User: The target is an HPr domain-containing protein from Leptotrichiaceae.

Target sequence: MKSIKLKIKNEQGLHARPSTKFVNFTENFNGDISVIANGERVDGKNIMGLMLLSLGLGDEFVVEANSITGNEKDEIDILSKLKNLVEVLKFNE

Starting antibody Fv, numbered sequentially along each chain: VH: QVQLVQSGAEVKKPGASVKVSCKASGYTFTDNIAHWVRQAPGQGLEWVGWIAIDPDLAFYAQKFRGRVTMTRDTSISTAYMELSRLRSDDTAVYYCAREDGYSPRNPFLYWGRGTLVTVSS VL: QAVLTQPPSVSGAPGQRVTISCTGSSSNSGGVFRVHWYQQLPGTAPKLLIYGNSNRHSGVPDRFSGSKSGTSASLAITGLQAEDEADYYCQSISFSSMSHVFGGGTQLTVL

Predicted complex (target, then binder):
Amino acid sequence: MKSIKLKIKNEQGLHARPSTKFVNFTENFNGDISVIANGERVDGKNIMGLMLLSLGLGDEFVVEANSITGNEKDEIDILSKLKNLVEVLKFNE
Amino acid sequence: QVQLVQSGAEVKKPGASVKVSCKASGYTFTDNIAHWVRQAPGQGLEWVGWIAIDPDLAFYAQKFRGRVTMTRDTSISTAYMELSRLRSDDTAVYYCAREDGYSPRNPFLYWGRGTLVTVSS
Amino acid sequence: QAVLTQPPSVSGAPGQRVTISCTGSSSNSGGVFRVHWYQQLPGTAPKLLIYGNSNRHSGVPDRFSGSKSGTSASLAITGLQAEDEADYYCQSISFSSMSHVFGGGTQLTVL
Repeated sequence: MKSIKLKIKNEQGLHARPSTKFVNFTENFNGDISVIANGERVDGKNIMGLMLLSLGLGDEFVVEANSITGNEKDEIDILSKLKNLVEVLKFNE
Repeated sequence: QVQLVQSGAEVKKPGASVKVSCKASGYTFTDNIAHWVRQAPGQGLEWVGWIAIDPDLAFYAQKFRGRVTMTRDTSISTAYMELSRLRSDDTAVYYCAREDGYSPRNPFLYWGRGTLVTVSS
Repeated sequence: QAVLTQPPSVSGAPGQRVTISCTGSSSNSGGVFRVHWYQQLPGTAPKLLIYGNSNRHSGVPDRFSGSKSGTSASLAITGLQAEDEADYYCQSISFSSMSHVFGGGTQLTVL
């Protein structure tokens, strides 16, 4: 299992469109993706759960990737893609 | 100025369906989530569900799944809630409420005046 | 099913302080998450008072304040006035039911 801490960079935060883009990356990951913020843990493949966290500009959260086969390269690869989506591309918003 | 204008009061028989509309003006319709909240006479507020406008995604409270459908028409900036197989205990004022799409951690900031739906035989 | 518990009613004389509690289930997150407060005057839609636990919405008097501690949140009204007579609702998120939830509401009477 690998994890990364990310920060919201887009002004509207983790609303419906960003949550959908996030899940487009995670839905086919062979394993579990968890998002942790403010003591709450949600499934990183669940759009509704991501939206309910109500994360806004400047908020931090942790993503955990746990490959079902224990493949650390796959875990690092998905977390790198999510970091680019969240912090570099700012969900393209 | 932000405004939410709801359709007029409805009287329905048990087993029927009702569709309530909520037209928005004064802000970008597609950047927002529309919530539906109901209040039976003399009772508290009850969340029914929400629809994100773009992408078109709707989520419903478990109590209403299978009976409620939320849709929207972006060409006229209008959100809809349809409730089917009405029962007398569905009699309530149905509010639309909108988040401020530019504020993180979003309260229900804008409210319509409500639509009274009365279900009686 | 997630429940936010509020007292059904509270009362106070003009000038007094009242508090309204909003308590969630005892869970690891403290039972409440990012609480908002609404005032509902008779025959009207609810209106926002407090958002994000403690932030006053624009135009809300300083005598209204919100706080959160552990499994509960609180709305305090100081310098109670006759026009404060209304119903008050807390609202939060339930991750167990994946929904927004309102408290049952509190009827405030000004004596």

Reply: Every structure and outcome here comes from computational prediction, and none is measured.

User: The first round pairs heavy-chain G101W with light-chain F95Y. Which way does affinity shift?

Reply: Downward; predicted affinity drops. Despite its bulk, W101 in CDR-H3 only grazes target Q12 and H15. In CDR-L3, Y95 keeps the phenylalanine's packing against target E40, V42, L52 and L53 and adds a hydrogen bond to the L52 backbone, but light-chain S29 loses its hydrogen bond to E40. This round alone cannot separate the two mutations.

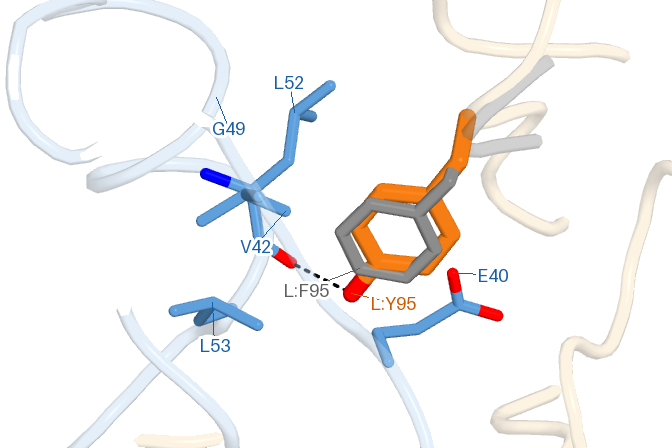
Light-chain F95Y, with the old side chain gray, the new one orange, and target E40, V42, L52 and L53 blue. Throughout, dashed lines are the polar contacts of just the one model drawn; the text goes by what most predictions agree on, which may be fewer bonds.

User: Does light-chain F95Y alone bind better or worse than the running best?

Reply: Worse, by prediction. The new hydrogen bond to target L52 appears again, while light-chain S29 and F33 both lose contact with target E40. Accommodating the hydroxyl may disturb these neighbors more than the bond repays. The starting design remains the running best.

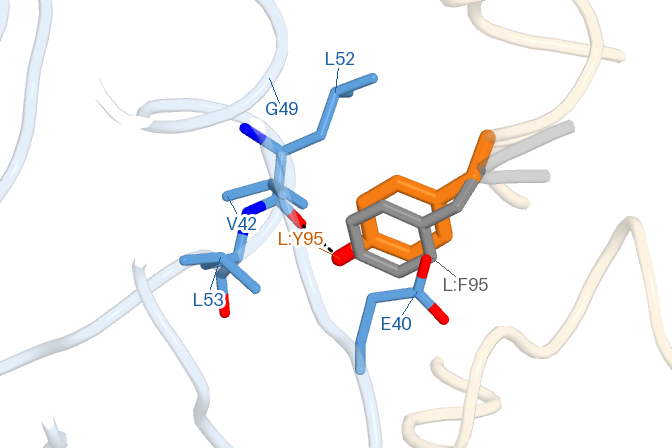
Light-chain F95Y beside target E40, V42, G49, L52 and L53.

User: Is binding impaired by heavy-chain A52M with light-chain F95E?

Reply: Yes, predicted binding is severely impaired. A52 in CDR-H2 only brushes target A16, while F95 lies on a largely hydrophobic patch. The variant cannot be placed reliably on the target, so its contacts are unknown. A carboxylate beside target E40 and two leucines is plausibly unfavorable, though the larger methionine could also contribute.

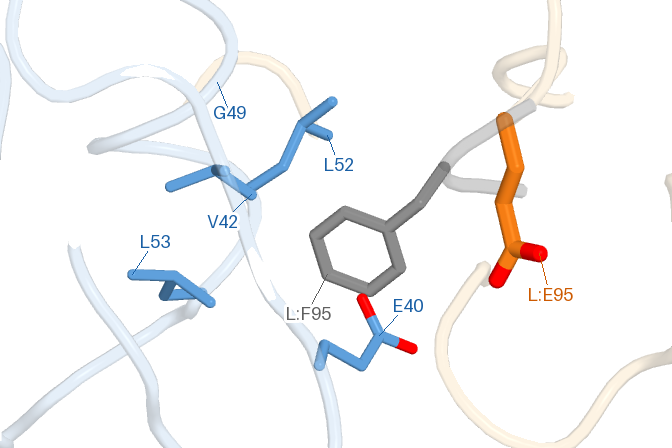
Light-chain F95E with target E40, V42, L52 and L53.

User: True or false: heavy-chain P104S with heavy-chain N106R changes binding very little.

Reply: False; modelled binding improves, and this pair enters the running best. In CDR-H3, S104 gives up the proline's contact with target G56. Where N106 has no consistent partner, R106 hydrogen-bonds to the backbone of target L14 and M51 and rests against H15 and S54. Heavy-chain I33 also gains target H15, while light-chain R34 stops packing against S54. Arginine's long reach to backbone carbonyls is a likely explanation, but neither mutation is tested alone.

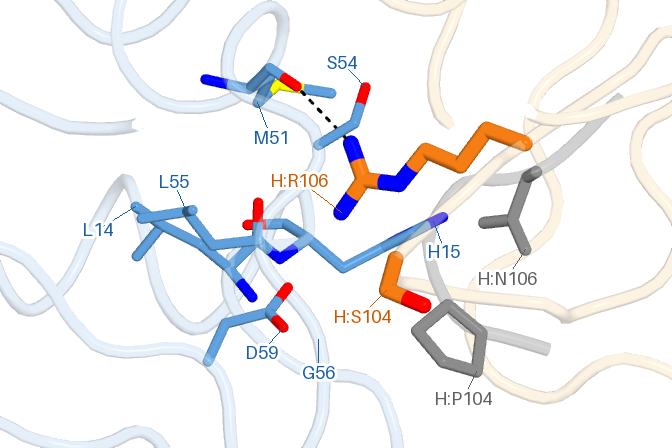
Heavy-chain P104S and N106R with target L14, H15, M51, S54 and G56.

User: Would heavy-chain N32Y be preferred over the running best?

Reply: No; neither is predicted to bind better, so it is not kept. N32 in CDR-H1 skims target H15, and the tyrosine finds no lasting contact. Heavy-chain T30 and Y102 gain hydrogen bonds to target R17 and L14, respectively, while packing against target H15 and N38 is lost elsewhere. These shifts may cancel out.

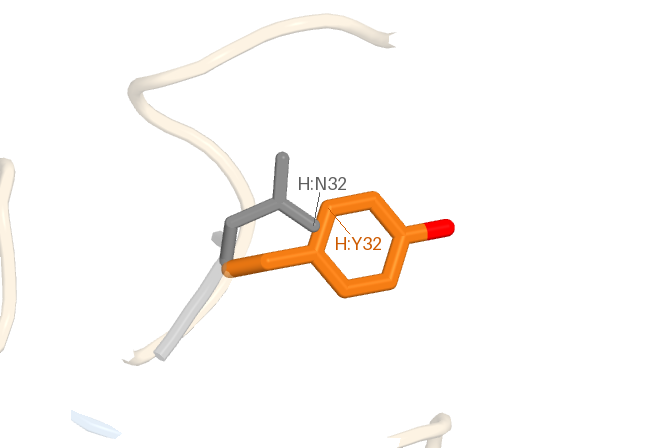
Heavy-chain N32Y, with no target residue near enough to draw.

User: In which direction do heavy-chain P55S and F59N together move affinity?

Reply: Downward; affinity is expected to fall. In CDR-H2, P55 sits against target A16 and R17, whereas serine hardly reaches A16. F59 covers target I47 and M48, and asparagine keeps only M48. Heavy-chain D31 gains a hydrogen bond to target H15 as heavy-chain I33 loses that contact. Smaller, polar side chains probably cover this helical surface less well.

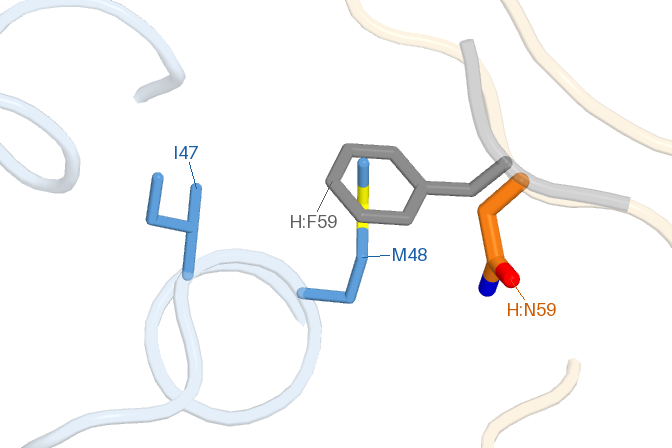
Heavy-chain F59N next to target I47 and M48.

User: Tell me whether light-chain F33Y leaves binding better or worse.

Reply: Better in the prediction, and it joins the running best. This CDR-L1 ring still lies against target N38, E40 and L53, and now hydrogen-bonds to N38 and the L53 backbone, although heavy-chain W50 loses contact with target L52. The same added hydroxyl that hurts at light-chain 95 helps here, apparently because it finds polar partners while the ring keeps its place.

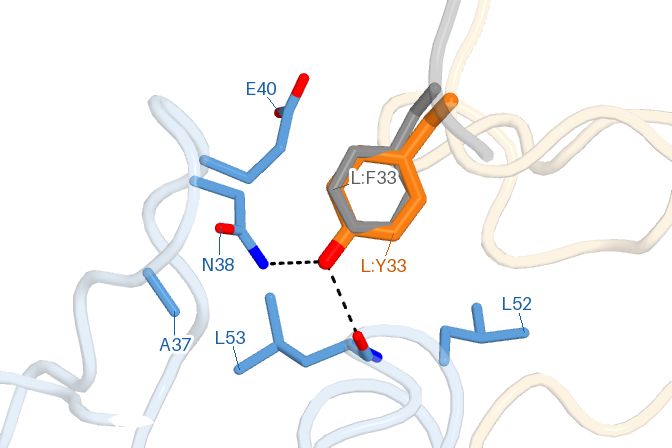
Light-chain F33Y among target N38, E40 and L53.

User: Does heavy-chain F59E with light-chain F95I impair binding?

Reply: Yes, computed binding weakens. E59 holds target M48 but loses I47, and I95 holds target E40, V42 and L52 but loses L53. Heavy-chain W47 also comes away from target M48, while heavy-chain W50 regains L52. Each position gives up an aromatic ring and a hydrophobic partner, so either could be responsible.

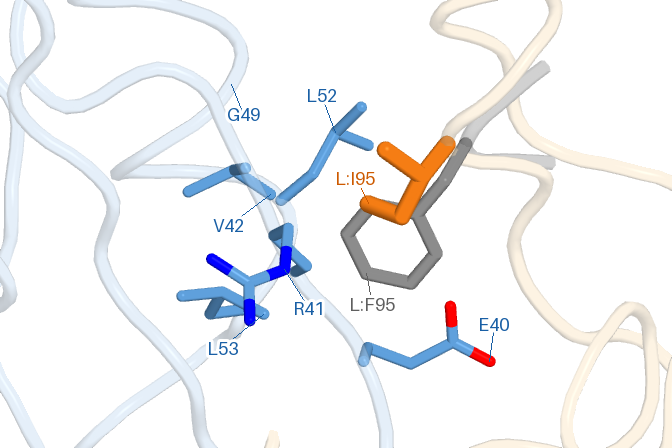
Light-chain F95I facing target E40, V42, L52 and L53.

User: True or false: heavy-chain S104G with light-chain I93V makes little difference.

Reply: False; predicted binding improves, and both are carried forward. S104, which touches target G56 in the current running best, becomes a glycine lying lightly along target Q12, S54, L55 and G56. Neighboring heavy-chain R105 gains a hydrogen bond to the backbone of target S54. In CDR-L3, V93 meets target L52 just as isoleucine does. Glycine may let CDR-H3 settle more comfortably, but valine's share is unresolved.

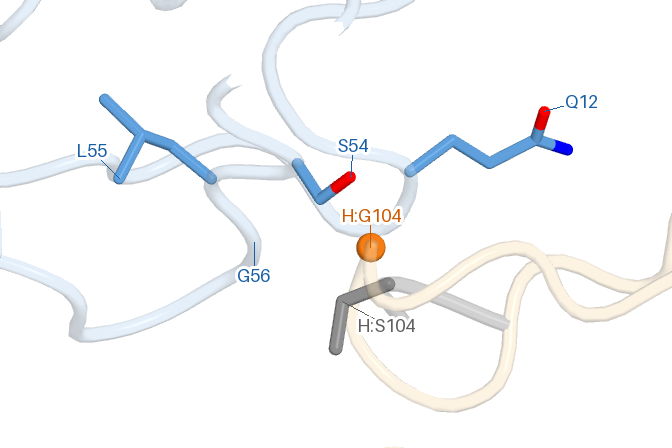
Heavy-chain S104G alongside target Q12, S54, L55 and G56.

User: Is heavy-chain L57I preferable to the running best?

Reply: No; modelled binding is about equal, and leucine stays. Both isomers pack against target I47 from CDR-H2, suggesting that this hydrophobic contact tolerates either branching pattern.

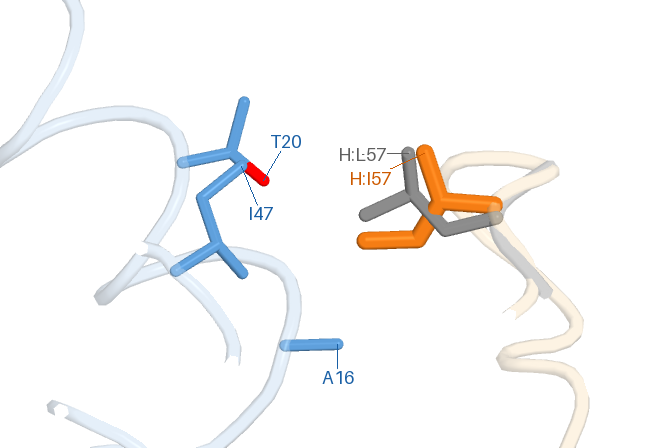
Heavy-chain L57I near target A16, T20 and I47.

User: Predict the direction in which heavy-chain D31S shifts affinity.

Reply: Neither direction; expected affinity is essentially unchanged. D31 in CDR-H1 leans on target H15, and serine makes no persistent contact, so that interaction seems to contribute little. The running best keeps D31.

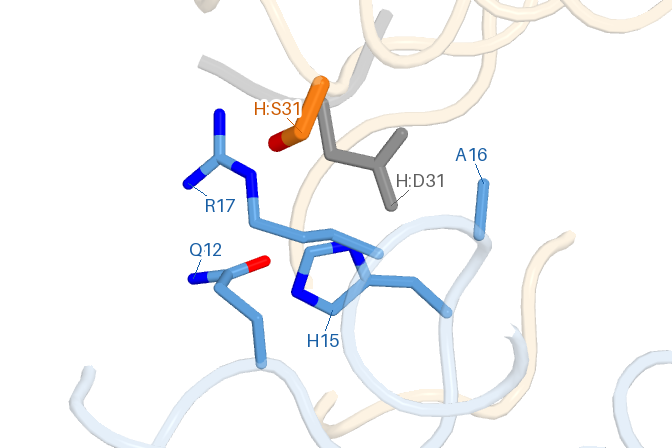
Heavy-chain D31S with target Q12, H15, A16 and R17.

User: With light-chain F95V, does the antibody bind the target better or worse than the running best?

Reply: Worse, as modelled. Valine retains target E40 and V42 but no longer reaches L52 or L53. With no accompanying mutation, this is good evidence that the phenylalanine's span across those two leucines matters.

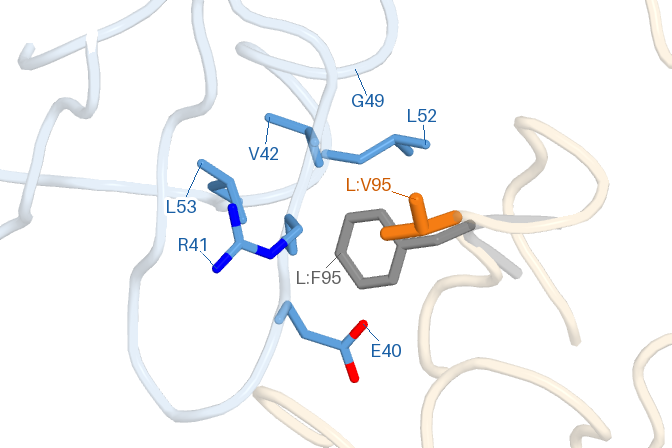
Light-chain F95V opposite target E40, V42, L52 and L53.

User: Is binding impaired by heavy-chain D31Y and D54W together?

Reply: No, it is predicted to be preserved, without a gain that would change the running best. Y31 adds target Q12 to its H15 contact, and heavy-chain T30 also reaches Q12. In CDR-H2, W54 trades a salt bridge with target R17 for packing against it. The changes may offset each other, or both positions may simply be permissive.

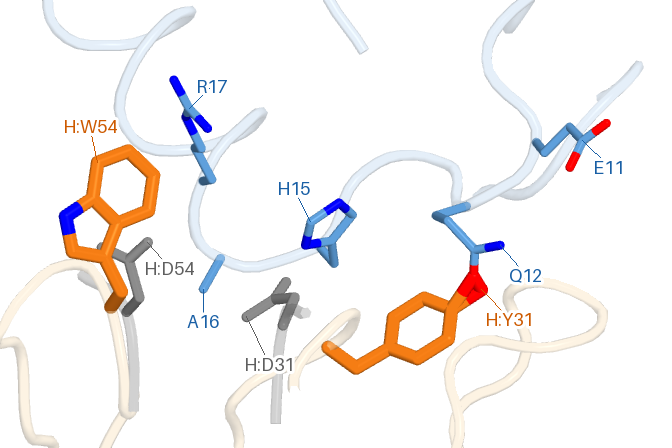
Heavy-chain D31Y and D54W with target Q12, H15 and R17.

User: True or false: heavy-chain R106K with light-chain Y33I hardly changes binding.

Reply: False; predicted binding deteriorates. In the running best, R106 packs against target M51 and hydrogen-bonds to its backbone, whereas lysine has no stable contact despite carrying the same charge. I33 keeps target N38 and E40 but loses L53 and both of the tyrosine's hydrogen bonds. Heavy-chain R105 also loses its bond to target S54 and its salt bridge with D59. New contacts, including heavy-chain S103 with target Q12 and G13, apparently fail to compensate.

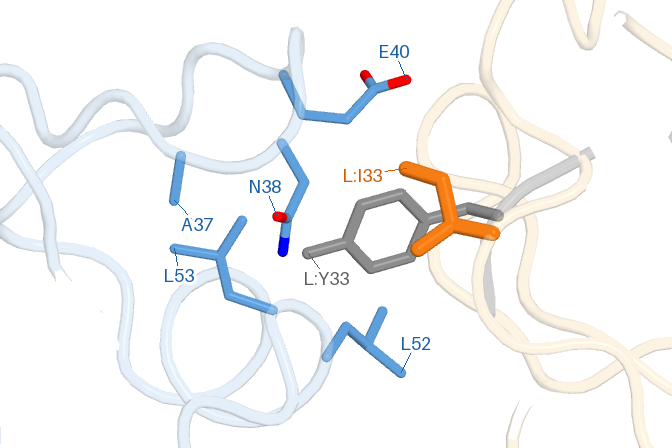
Light-chain Y33I beside target N38, E40 and L53.

User: Would heavy-chain D54Q be favored over the running best?

Reply: No; the two are expected to bind about equally, so D54 stays. Glutamine gives up the salt bridge with target R17 and only grazes A16. Since tryptophan is also tolerated here, the bridge probably adds little, as often happens when water competes for charged groups.

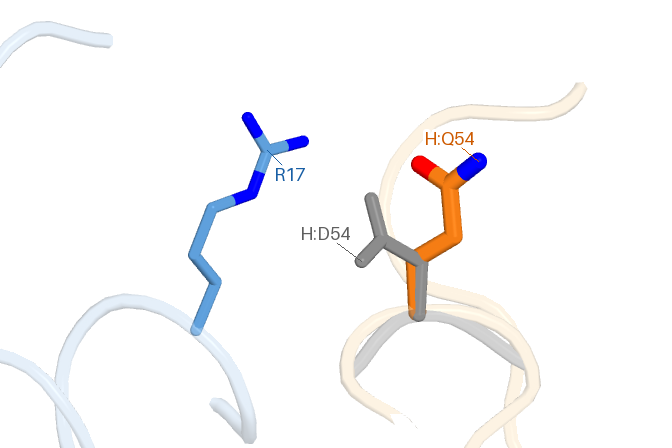
Heavy-chain D54Q with target R17.

User: Which way does affinity go with light-chain M98D and H100F?

Reply: Neither way; computed affinity is about the same, and the pair is not adopted. In CDR-L3, M98 covers target M48, G49 and L52. Aspartate keeps only M48 but adds a hydrogen bond to target N46, which may make up for the lost packing. F100 touches target L52, as histidine does.

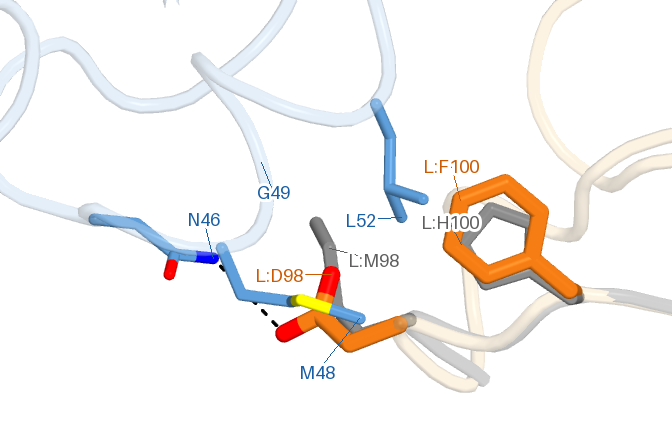
Light-chain M98D and H100F around target N46, M48, G49 and L52.

User: Does heavy-chain R106S with light-chain F95H impair binding?

Reply: Yes, and the predicted loss is large. S106 loses the arginine's hold on target M51, and heavy-chain R105 loses its hydrogen bond to target S54. H95 keeps the phenylalanine's partners and bonds to the backbone of target L52, yet light-chain Y33 stops packing against target E40 and L53. This echoes F95Y, hinting that a polar ring here unsettles CDR-L1, though the loss cannot be assigned to either mutation alone.

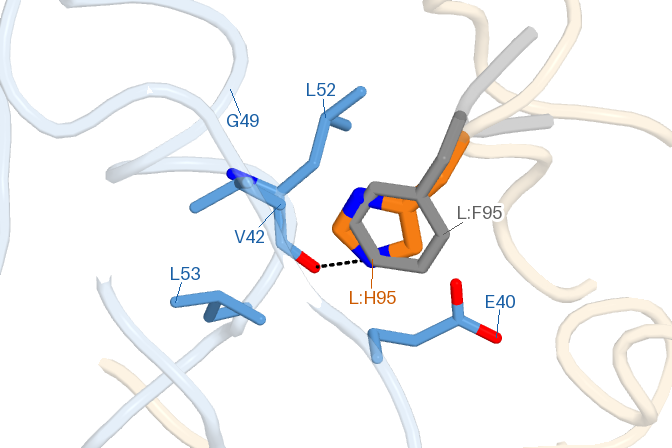
Light-chain F95H against target E40, V42, L52 and L53.

User: Which design is best overall?

Reply: It carries heavy-chain P104G, reached through serine, and N106R, plus light-chain F33Y and I93V. It is predicted to bind far better than the start, with a confidently modelled interface.

Final sequence: VH: QVQLVQSGAEVKKPGASVKVSCKASGYTFTDNIAHWVRQAPGQGLEWVGWIAIDPDLAFYAQKFRGRVTMTRDTSISTAYMELSRLRSDDTAVYYCAREDGYSGRRPFLYWGRGTLVTVSS VL: QAVLTQPPSVSGAPGQRVTISCTGSSSNSGGVYRVHWYQQLPGTAPKLLIYGNSNRHSGVPDRFSGSKSGTSASLAITGLQAEDEADYYCQSVSFSSMSHVFGGGTQLTVL

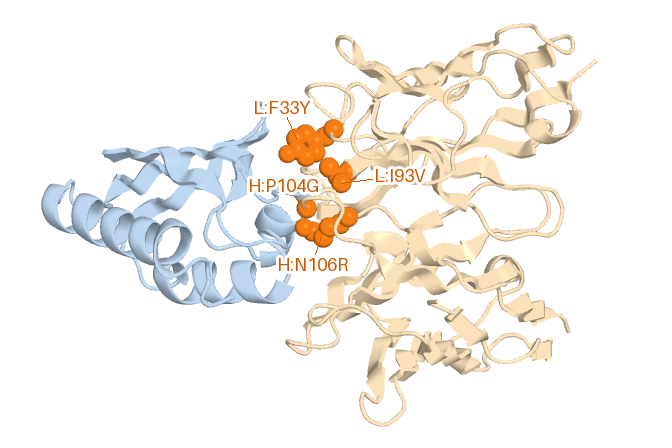
The final complex, with the target pale blue, the binder pale orange and side chains that differ from the start as orange spheres.

User: What does this target want from a binder?

Reply: The predictions favor nonpolar cover over target I47, M48, M51, L52 and L53. Light-chain 95 does best as phenylalanine: tyrosine and valine each lose ground alone, as does every pair that replaces it. Heavy-chain I33, W47, W50, L57 and F59 and light-chain V93 extend that cover, with heavy-chain P55 on the neighboring helix.

Around this patch, they favor hydrogen bonds to the target backbone, from tyrosine at light-chain 33 and arginines at heavy-chain 105 and 106, with glycine alongside at heavy-chain 104. The substitutions tried at heavy-chain 31, 32, 54 and 57 and light-chain 98 and 100 make little predicted difference.

The clearest thing to avoid is a smaller or more polar residue at light-chain 95. Paired mutations also argue, less directly, against polar replacements at heavy-chain 55 and 59, and against giving up heavy-chain R106 or light-chain Y33.